Interviewer: An isoleucine lies in a loop at this site on a bacterial rhodanese-related sulfurtransferase, our target, with charged residues nearby.

The target sequence is: MKTITRDELKRMNDMEHRDFVLINVLPKDAFNEQHIRTSINIPLESDDFIKKVELVAGDKERDIVVYCASTDCDASPKAAKKLEKAGFSNIYDYEGGTKDWFKQKSAA

The starting nanobody is: QVQLVESGGGLVQPRGSLRLSCAASGFTYRALEMSWYRQAPGKEREMVSTIDILEQEINYSDSVKGRFTISRDNAKNTVYLHMNSLKPEDTAVYYCNADNGGRRPWGQGTQVTVSS

Co-folded model of the target and the binder:
Amino acid sequence: MKTITRDELKRMNDMEHRDFVLINVLPKDAFNEQHIRTSINIPLESDDFIKKVELVAGDKERDIVVYCASTDCDASPKAAKKLEKAGFSNIYDYEGGTKDWFKQKSAA
Amino acid sequence: QVQLVESGGGLVQPRGSLRLSCAASGFTYRALEMSWYRQAPGKEREMVSTIDILEQEINYSDSVKGRFTISRDNAKNTVYLHMNSLKPEDTAVYYCNADNGGRRPWGQGTQVTVSS
Repeated sequence: MKTITRDELKRMNDMEHRDFVLINVLPKDAFNEQHIRTSINIPLESDDFIKKVELVAGDKERDIVVYCASTDCDASPKAAKKLEKAGFSNIYDYEGGTKDWFKQKSAA
Repeated sequence: QVQLVESGGGLVQPRGSLRLSCAASGFTYRALEMSWYRQAPGKEREMVSTIDILEQEINYSDSVKGRFTISRDNAKNTVYLHMNSLKPEDTAVYYCNADNGGRRPWGQGTQVTVSS
């Protein structure tokens, strides 16, 4: 299971030829409260989680980044493992989650 | 080569209806979000409606809510805008857009004119 940092994810998000899917694996209520704007919500507890991820990604070889709330949240590493077991070959876990993404605002 | 082709515009009377279509081609993957924007003469381009690939997140601007309906056909990578109860204020060039992994390609637009 591969991990990705905030700076790496930001760089991927800003690429001219962006070709990856960003998935928030939290329940819908948590997604609605706060999420990374470019992400799609597919809750890990969804009965058809794997099928929805494959639908969104288009195949099992596409680059997929999963995330949840913070380093204390285990939903995204569990989602990444579940996807890898299902044959997805390019799964990344953004372990820092929404907490890390939104934590830094300019002090000045 | 990615292309977006809007169609279905035209001249219509107030309270009339139109159905716009936008076919996306040249994409390796289906668009994660498809949207409609419009631009009236002398005004900035504004969002009209959006729909995601799962059809779970559907948004409308306040000015069209209740009158317009967005839908998409993922098999054809096509988005539609059903416009009802049209008003002169809806006169604009309508553009579709597709989120291609963080880039938003634009079509050429289709003219909608609502005359008195």

How does it bind?

Designer: Every structure and outcome here is computed, and none is measured. With each chain numbered sequentially, the binder's CDR2 rests on target Ile40, Ile42 and Val56. CDR1 reaches target Asp59 and Arg62, and CDR3 meets target Glu16 and Arg18.

Interviewer: The first trial is A31P/D99E. Binder Ala31 has no steady contact, and Asp99 grazes target Arg18. What happens?

Designer: Predicted binding is improved, making this the parent sequence. Pro31 stays off the target, while Glu99 forms a salt bridge with Arg18. Its extra reach may help, though proline could also stiffen CDR1.

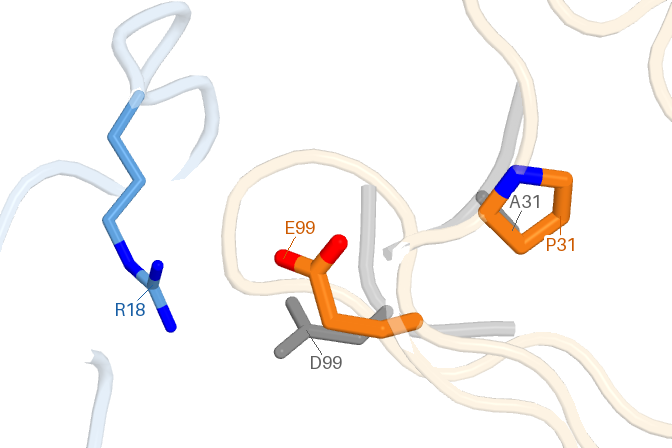
A31P/D99E near target Arg18, with old side chains gray, new ones orange and target residues blue. Here and below, any dashes link polar atoms that lie close in one sampled model; some don't hold up in repeat predictions, and the text doesn't count them.

Interviewer: And L54I/G101D/G102R/R103F? Binder Leu54 lies against the hydrophobic patch around target Ile40. Gly101 hydrogen-bonds to target Arg18's backbone, Gly102 brushes target Glu16 and Arg18, and Arg103 pairs with Glu16.

Designer: It ranks far lower. Ile54 loses target Ile42 and Lys52, Asp101 loses the backbone bond, and Arg102 only skims the surface. Phe103 touches Glu16 without a salt bridge. Any of these could contribute.

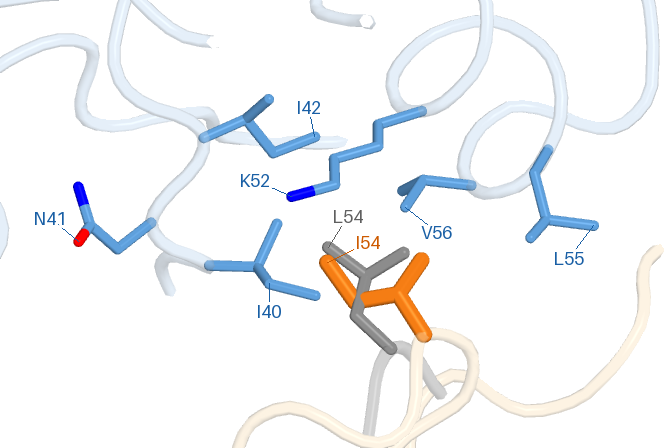
L54I beside target Ile40, Ile42 and Val56.

Interviewer: What about E33Y/E55S/Q56T/E57T? Binder Glu33 and Glu55 lack steady contacts, Gln56 hydrogen-bonds to target Asn41 and Lys52, and Glu57 grazes target Lys28 and Asn32.

Designer: It comes out ahead in the prediction and becomes the parent sequence. Tyr33 covers target Thr38 and Ile40 and hydrogen-bonds to the Ser39 backbone. Thr56's backbone bonds to Lys28, Thr57 meets target Phe31, and Ser55 stays free. Trading charges for packing plausibly suits this patch, but no mutation is isolated.

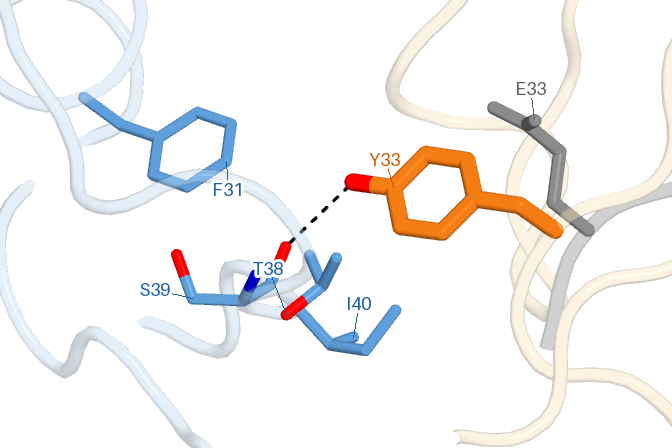
E33Y beside target Thr38, Ser39 and Ile40.

Interviewer: Next is G102R/R103H. Binder Gly102 now has no steady contact, and Arg103 only brushes target Glu16.

Designer: This is a better predicted binder, and both mutations carry forward. Arg102 lies along target Asp14, Met15 and Glu16, with backbone bonds to Met15 and Glu16 and a salt bridge to Glu16. His103 also bonds to Glu16's backbone and touches target His17. Arg102 appeared in an earlier losing set, so its neighbours probably matter.

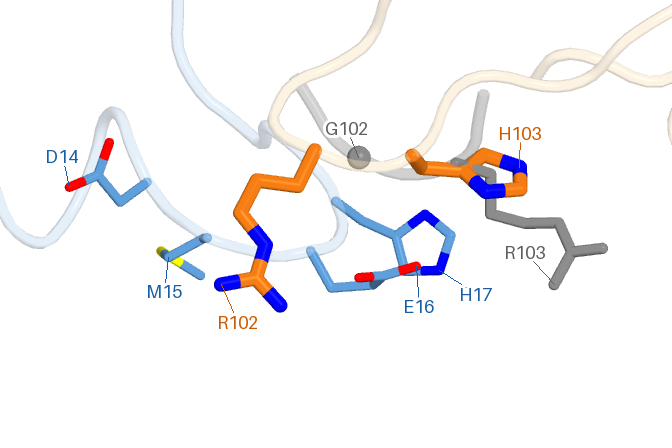
G102R/R103H along target Asp14 to His17, with the old binder laid onto the new pose.

Interviewer: How does D52Q/R102K fare? Binder Asp52 rests against target Ile40, and Arg102 holds that acidic loop.

Designer: Predicted binding is sharply reduced. Lys102 keeps only target Asp14. Gln52 still touches Ile40, but binder Ile53 and Leu54 lose it, suggesting a shifted CDR2.

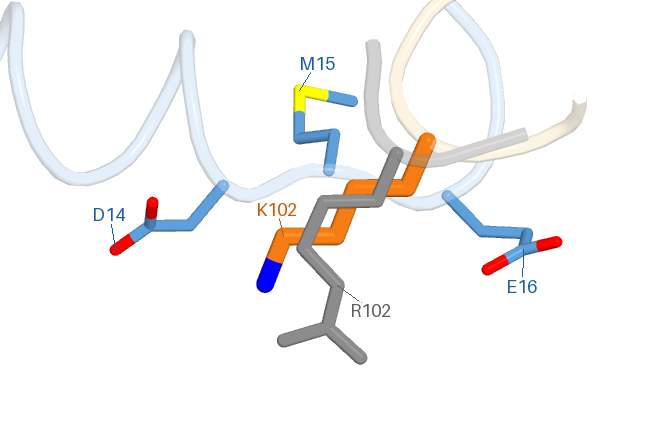
R102K beside target Asp14, Met15 and Glu16.

Interviewer: Then L54K/T57I? Binder Leu54 contacts target Ile40, Ile42 and Val56, while Thr57 just reaches target Phe31.

Designer: It falls far behind in the prediction, with no reliable pose to read. A charge on a hydrophobic patch could be costly, but that is only an inference.

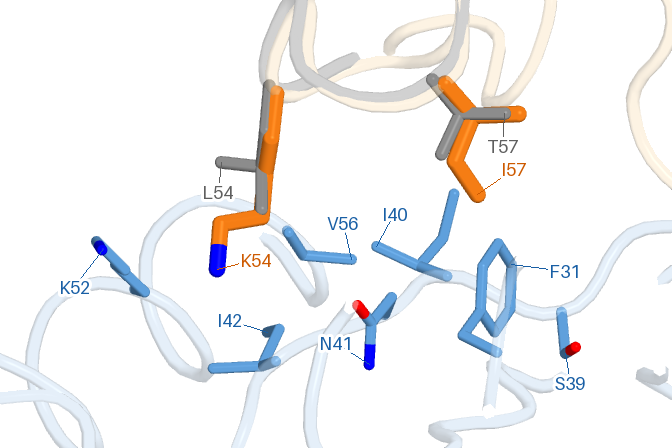
L54K/T57I laid onto the parent's pose near target Phe31, Ile40 and Val56.

Interviewer: Consider Y29W/R102F. Binder Tyr29 hydrogen-bonds to target Asp59 and leans on Arg62, and Arg102 pairs with target Glu16.

Designer: We expect a weaker binder. Trp29 rests on target Gly58 instead. Phe102 keeps target Asp14 and Met15, but both it and binder His103 lose Glu16. Missing polar bonds at both spots may explain it.

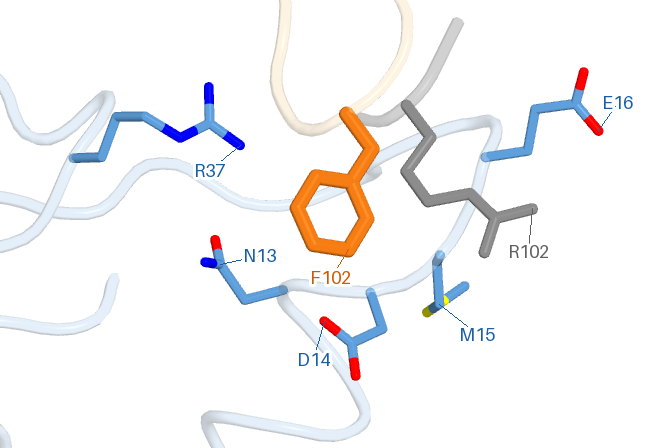
R102F beside target Asp14, Met15 and Glu16.

Interviewer: And Y29W/Y33I? Binder Tyr29 bonds to target Asp59, and Tyr33 spans target Thr38 to Ile40.

Designer: That ranks much lower. Trp29 touches only target Arg62, and Ile33 merely skims its stretch. Binder Ile53 and Leu54 also lose Ile40, so the ring at 33 may help seat CDR2.

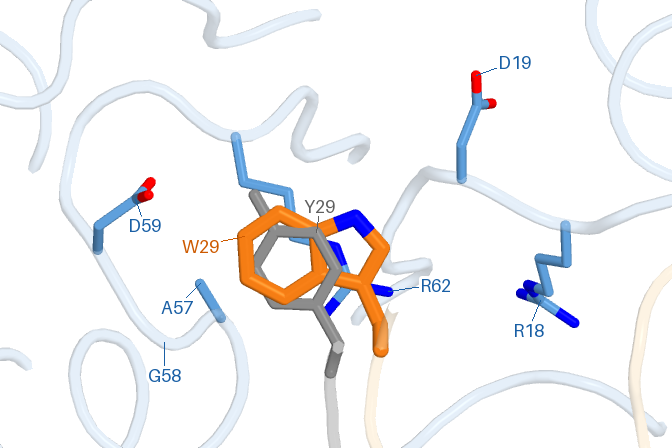
Y29W near target Asp59 and Arg62.

Interviewer: Y29F/Y33F removes the hydroxyls from those binder tyrosines, which bond to target Asp59 and Ser39. What follows?

Designer: It is a poorer predicted binder. Phe29 settles against target Val21, Ala57 and Arg62, and Phe33 keeps target Thr38 and Ile40. Both rings still pack but the hydrogen bonds vanish, so at least one hydroxyl probably matters.

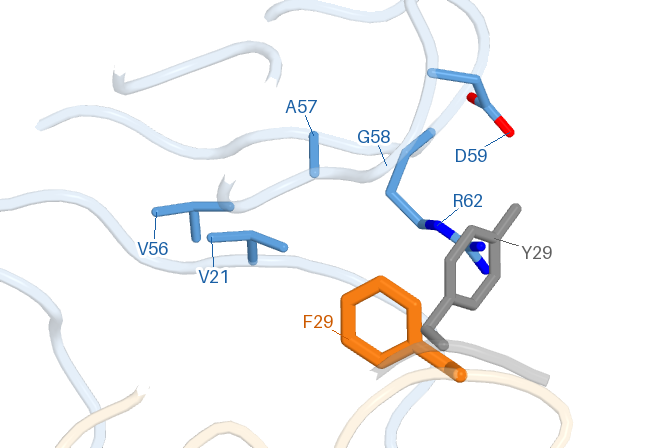
Y29F near target Val21, Ala57, Asp59 and Arg62.

Interviewer: What of L54H/R102S, replacing the binder's leucine on the Ile40 patch and its arginine on target Glu16?

Designer: Predicted binding is greatly reduced. His54 keeps target Ile42 and bonds to the Lys52 backbone, but leaves Ile40 and Val56. Ser102 bonds to Glu16's backbone without a salt bridge. Binder Leu32 and Tyr33 lose Ile40 too, and uncovering it is probably costly.

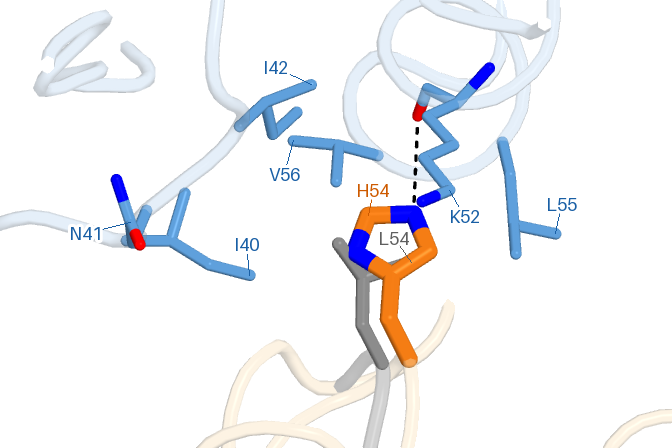
L54H among target Ile40, Ile42, Lys52 and Val56.

Interviewer: And L54Q/E99D? Binder Leu54 covers the same patch, and Glu99 now pairs with target Arg37.

Designer: Predicted binding is essentially unchanged, so the parent sequence stays. Gln54 keeps target Ile40 and Val56 and bonds to the Asn41 backbone. Asp99 pairs with both target Arg18 and Arg37. A polar residue at 54 seems tolerable if it still packs, though Asp99 may be compensating.

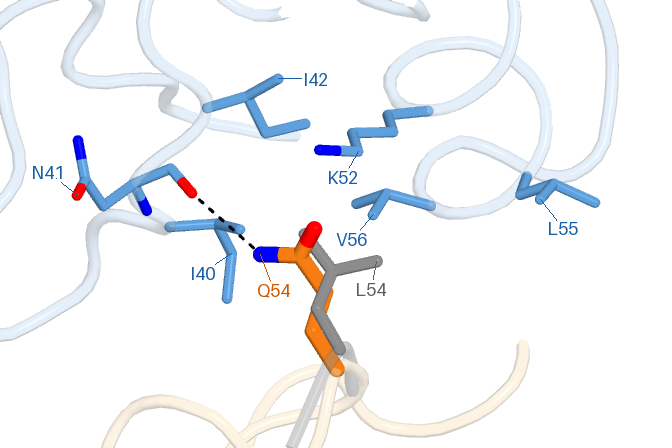
L54Q beside target Ile40, Asn41 and Val56.

Interviewer: Now L32Y/R102T. Binder Leu32 touches target Arg18 and Ile40, and Arg102 follows target Asp14 to Glu16.

Designer: It is expected to be a much weaker binder. Tyr32 touches target Val21 and Ile40 and bonds to Arg62 and the Phe20 backbone. But Thr102 hardly reaches its loop, and binder His103 loses its backbone bond. The CDR3 losses may outweigh the gains.

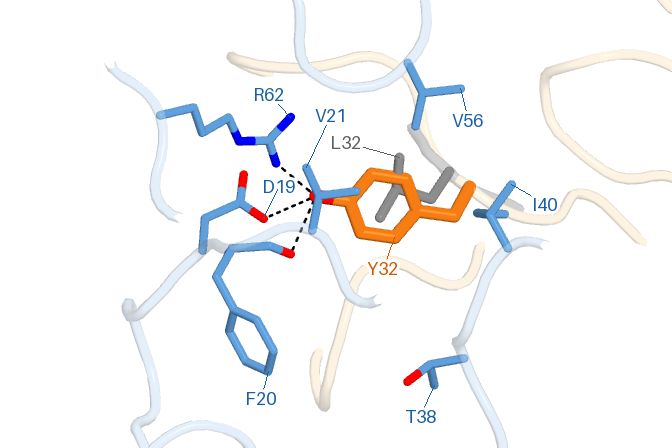
L32Y near target Phe20, Val21, Ile40 and Arg62.

Interviewer: What does Y33L/G101P do? Binder Tyr33 covers target Thr38 and Ile40, and Gly101 brushes target Met15, Glu16 and Arg18.

Designer: It comes out far behind in the prediction. Leu33 makes no steady contact. Pro101 meets Arg18, but binder Arg102 loses its backbone bonds, perhaps because proline constrains the loop.

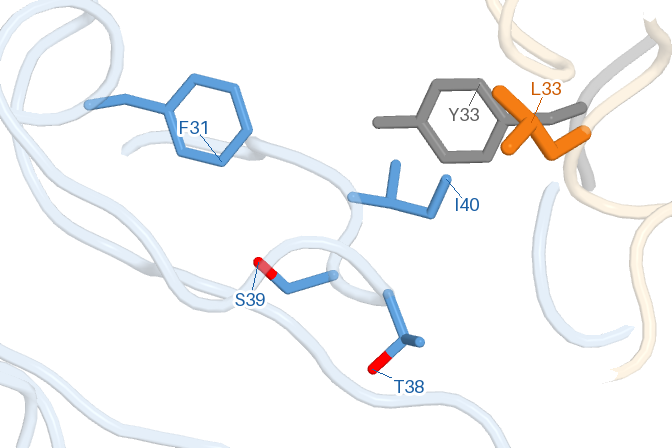
Y33L near target Thr38, Ser39 and Ile40.

Interviewer: And E99D/R102K, where the binder's old residues pair with target Arg37 and Glu16, respectively?

Designer: It ranks about level with the parent sequence, which is kept. Asp99 pairs with target Arg18. Lys102 lacks the salt bridge but retains the packing and backbone bonds, so those may matter more. This also casts suspicion on D52Q in the earlier lysine trial.

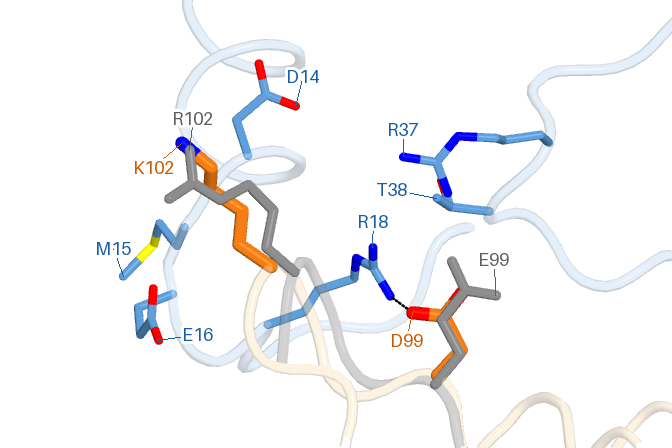
E99D/R102K near target Met15, Glu16, Arg18 and Arg37.

Interviewer: Take Y29Q/D52K/T56Q/N100D. Binder Tyr29 bonds to target Asp59, Asp52 touches target Ile40, Thr56 grazes target Lys28, and Asn100 bonds to target Arg18's backbone.

Designer: This is a far poorer predicted binder. Its placement is too uncertain for contacts to explain why.

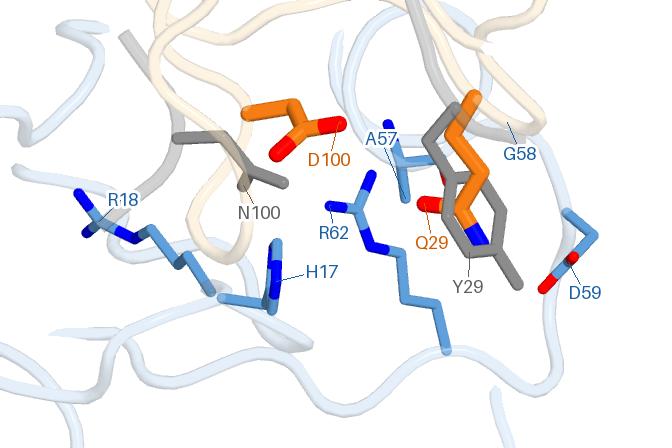
Y29Q/N100D laid onto the parent's pose near target Arg18, Asp59 and Arg62.

Interviewer: How about D52I/T57I, with binder Asp52 on target Ile40 and Thr57 just reaching target Phe31?

Designer: It ranks far lower, and no dependable pose emerges. Added hydrophobicity is apparently not enough. Asp52 may shape CDR2, though it never changes alone.

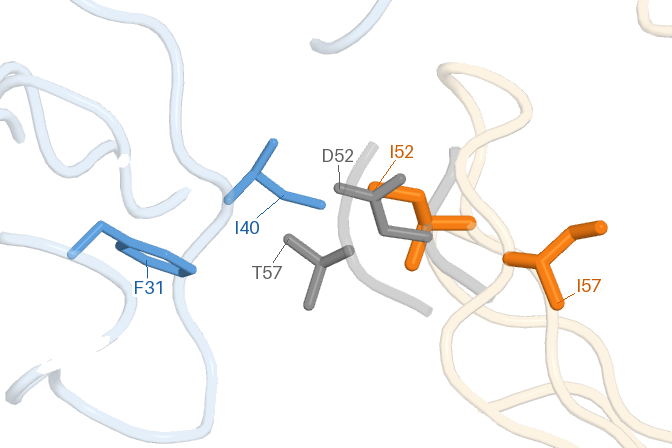
D52I/T57I near target Phe31 and Ile40.

Interviewer: Which design is best overall?

Designer: The fourth trial's, carrying A31P/E33Y/E55S/Q56T/E57T/D99E/G102R/R103H. It comes out far ahead of the start in the prediction, with a confidently modelled interface.

Its sequence is: QVQLVESGGGLVQPRGSLRLSCAASGFTYRPLYMSWYRQAPGKEREMVSTIDILSTTINYSDSVKGRFTISRDNAKNTVYLHMNSLKPEDTAVYYCNAENGRHRPWGQGTQVTVSS

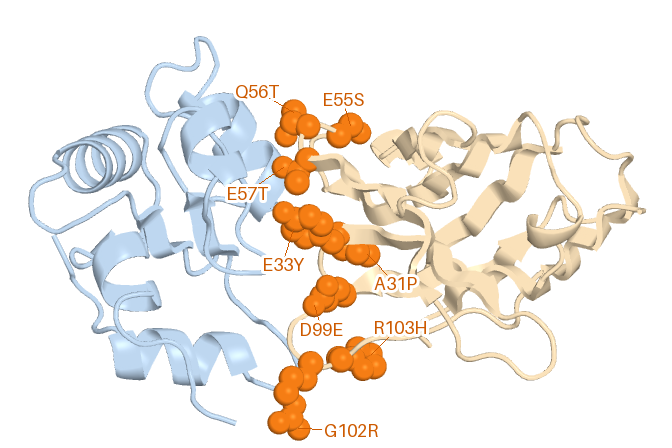
The final complex, with the target pale blue, the binder pale orange and side chains that differ from the start as orange spheres.

Interviewer: What does this target want from a binder?

Designer: The predictions favor surrounding target Ile40 with binder Leu32, Tyr33, Asp52, Ile53 and Leu54, where glutamine may also serve. They favor tyrosines at 29 and 33, which both pack and hydrogen-bond. In CDR3, they favor an acid at 99 facing target Arg18 or Arg37, and a long basic residue at 102 beside His103, pairing backbones with target Met15 and Glu16.

Mutations come in groups, so the cautions are tentative. Avoid replacing Asp52 or the tyrosines, lysine or histidine at 54, isoleucine at 57, proline at 101, and short or aromatic side chains at 102.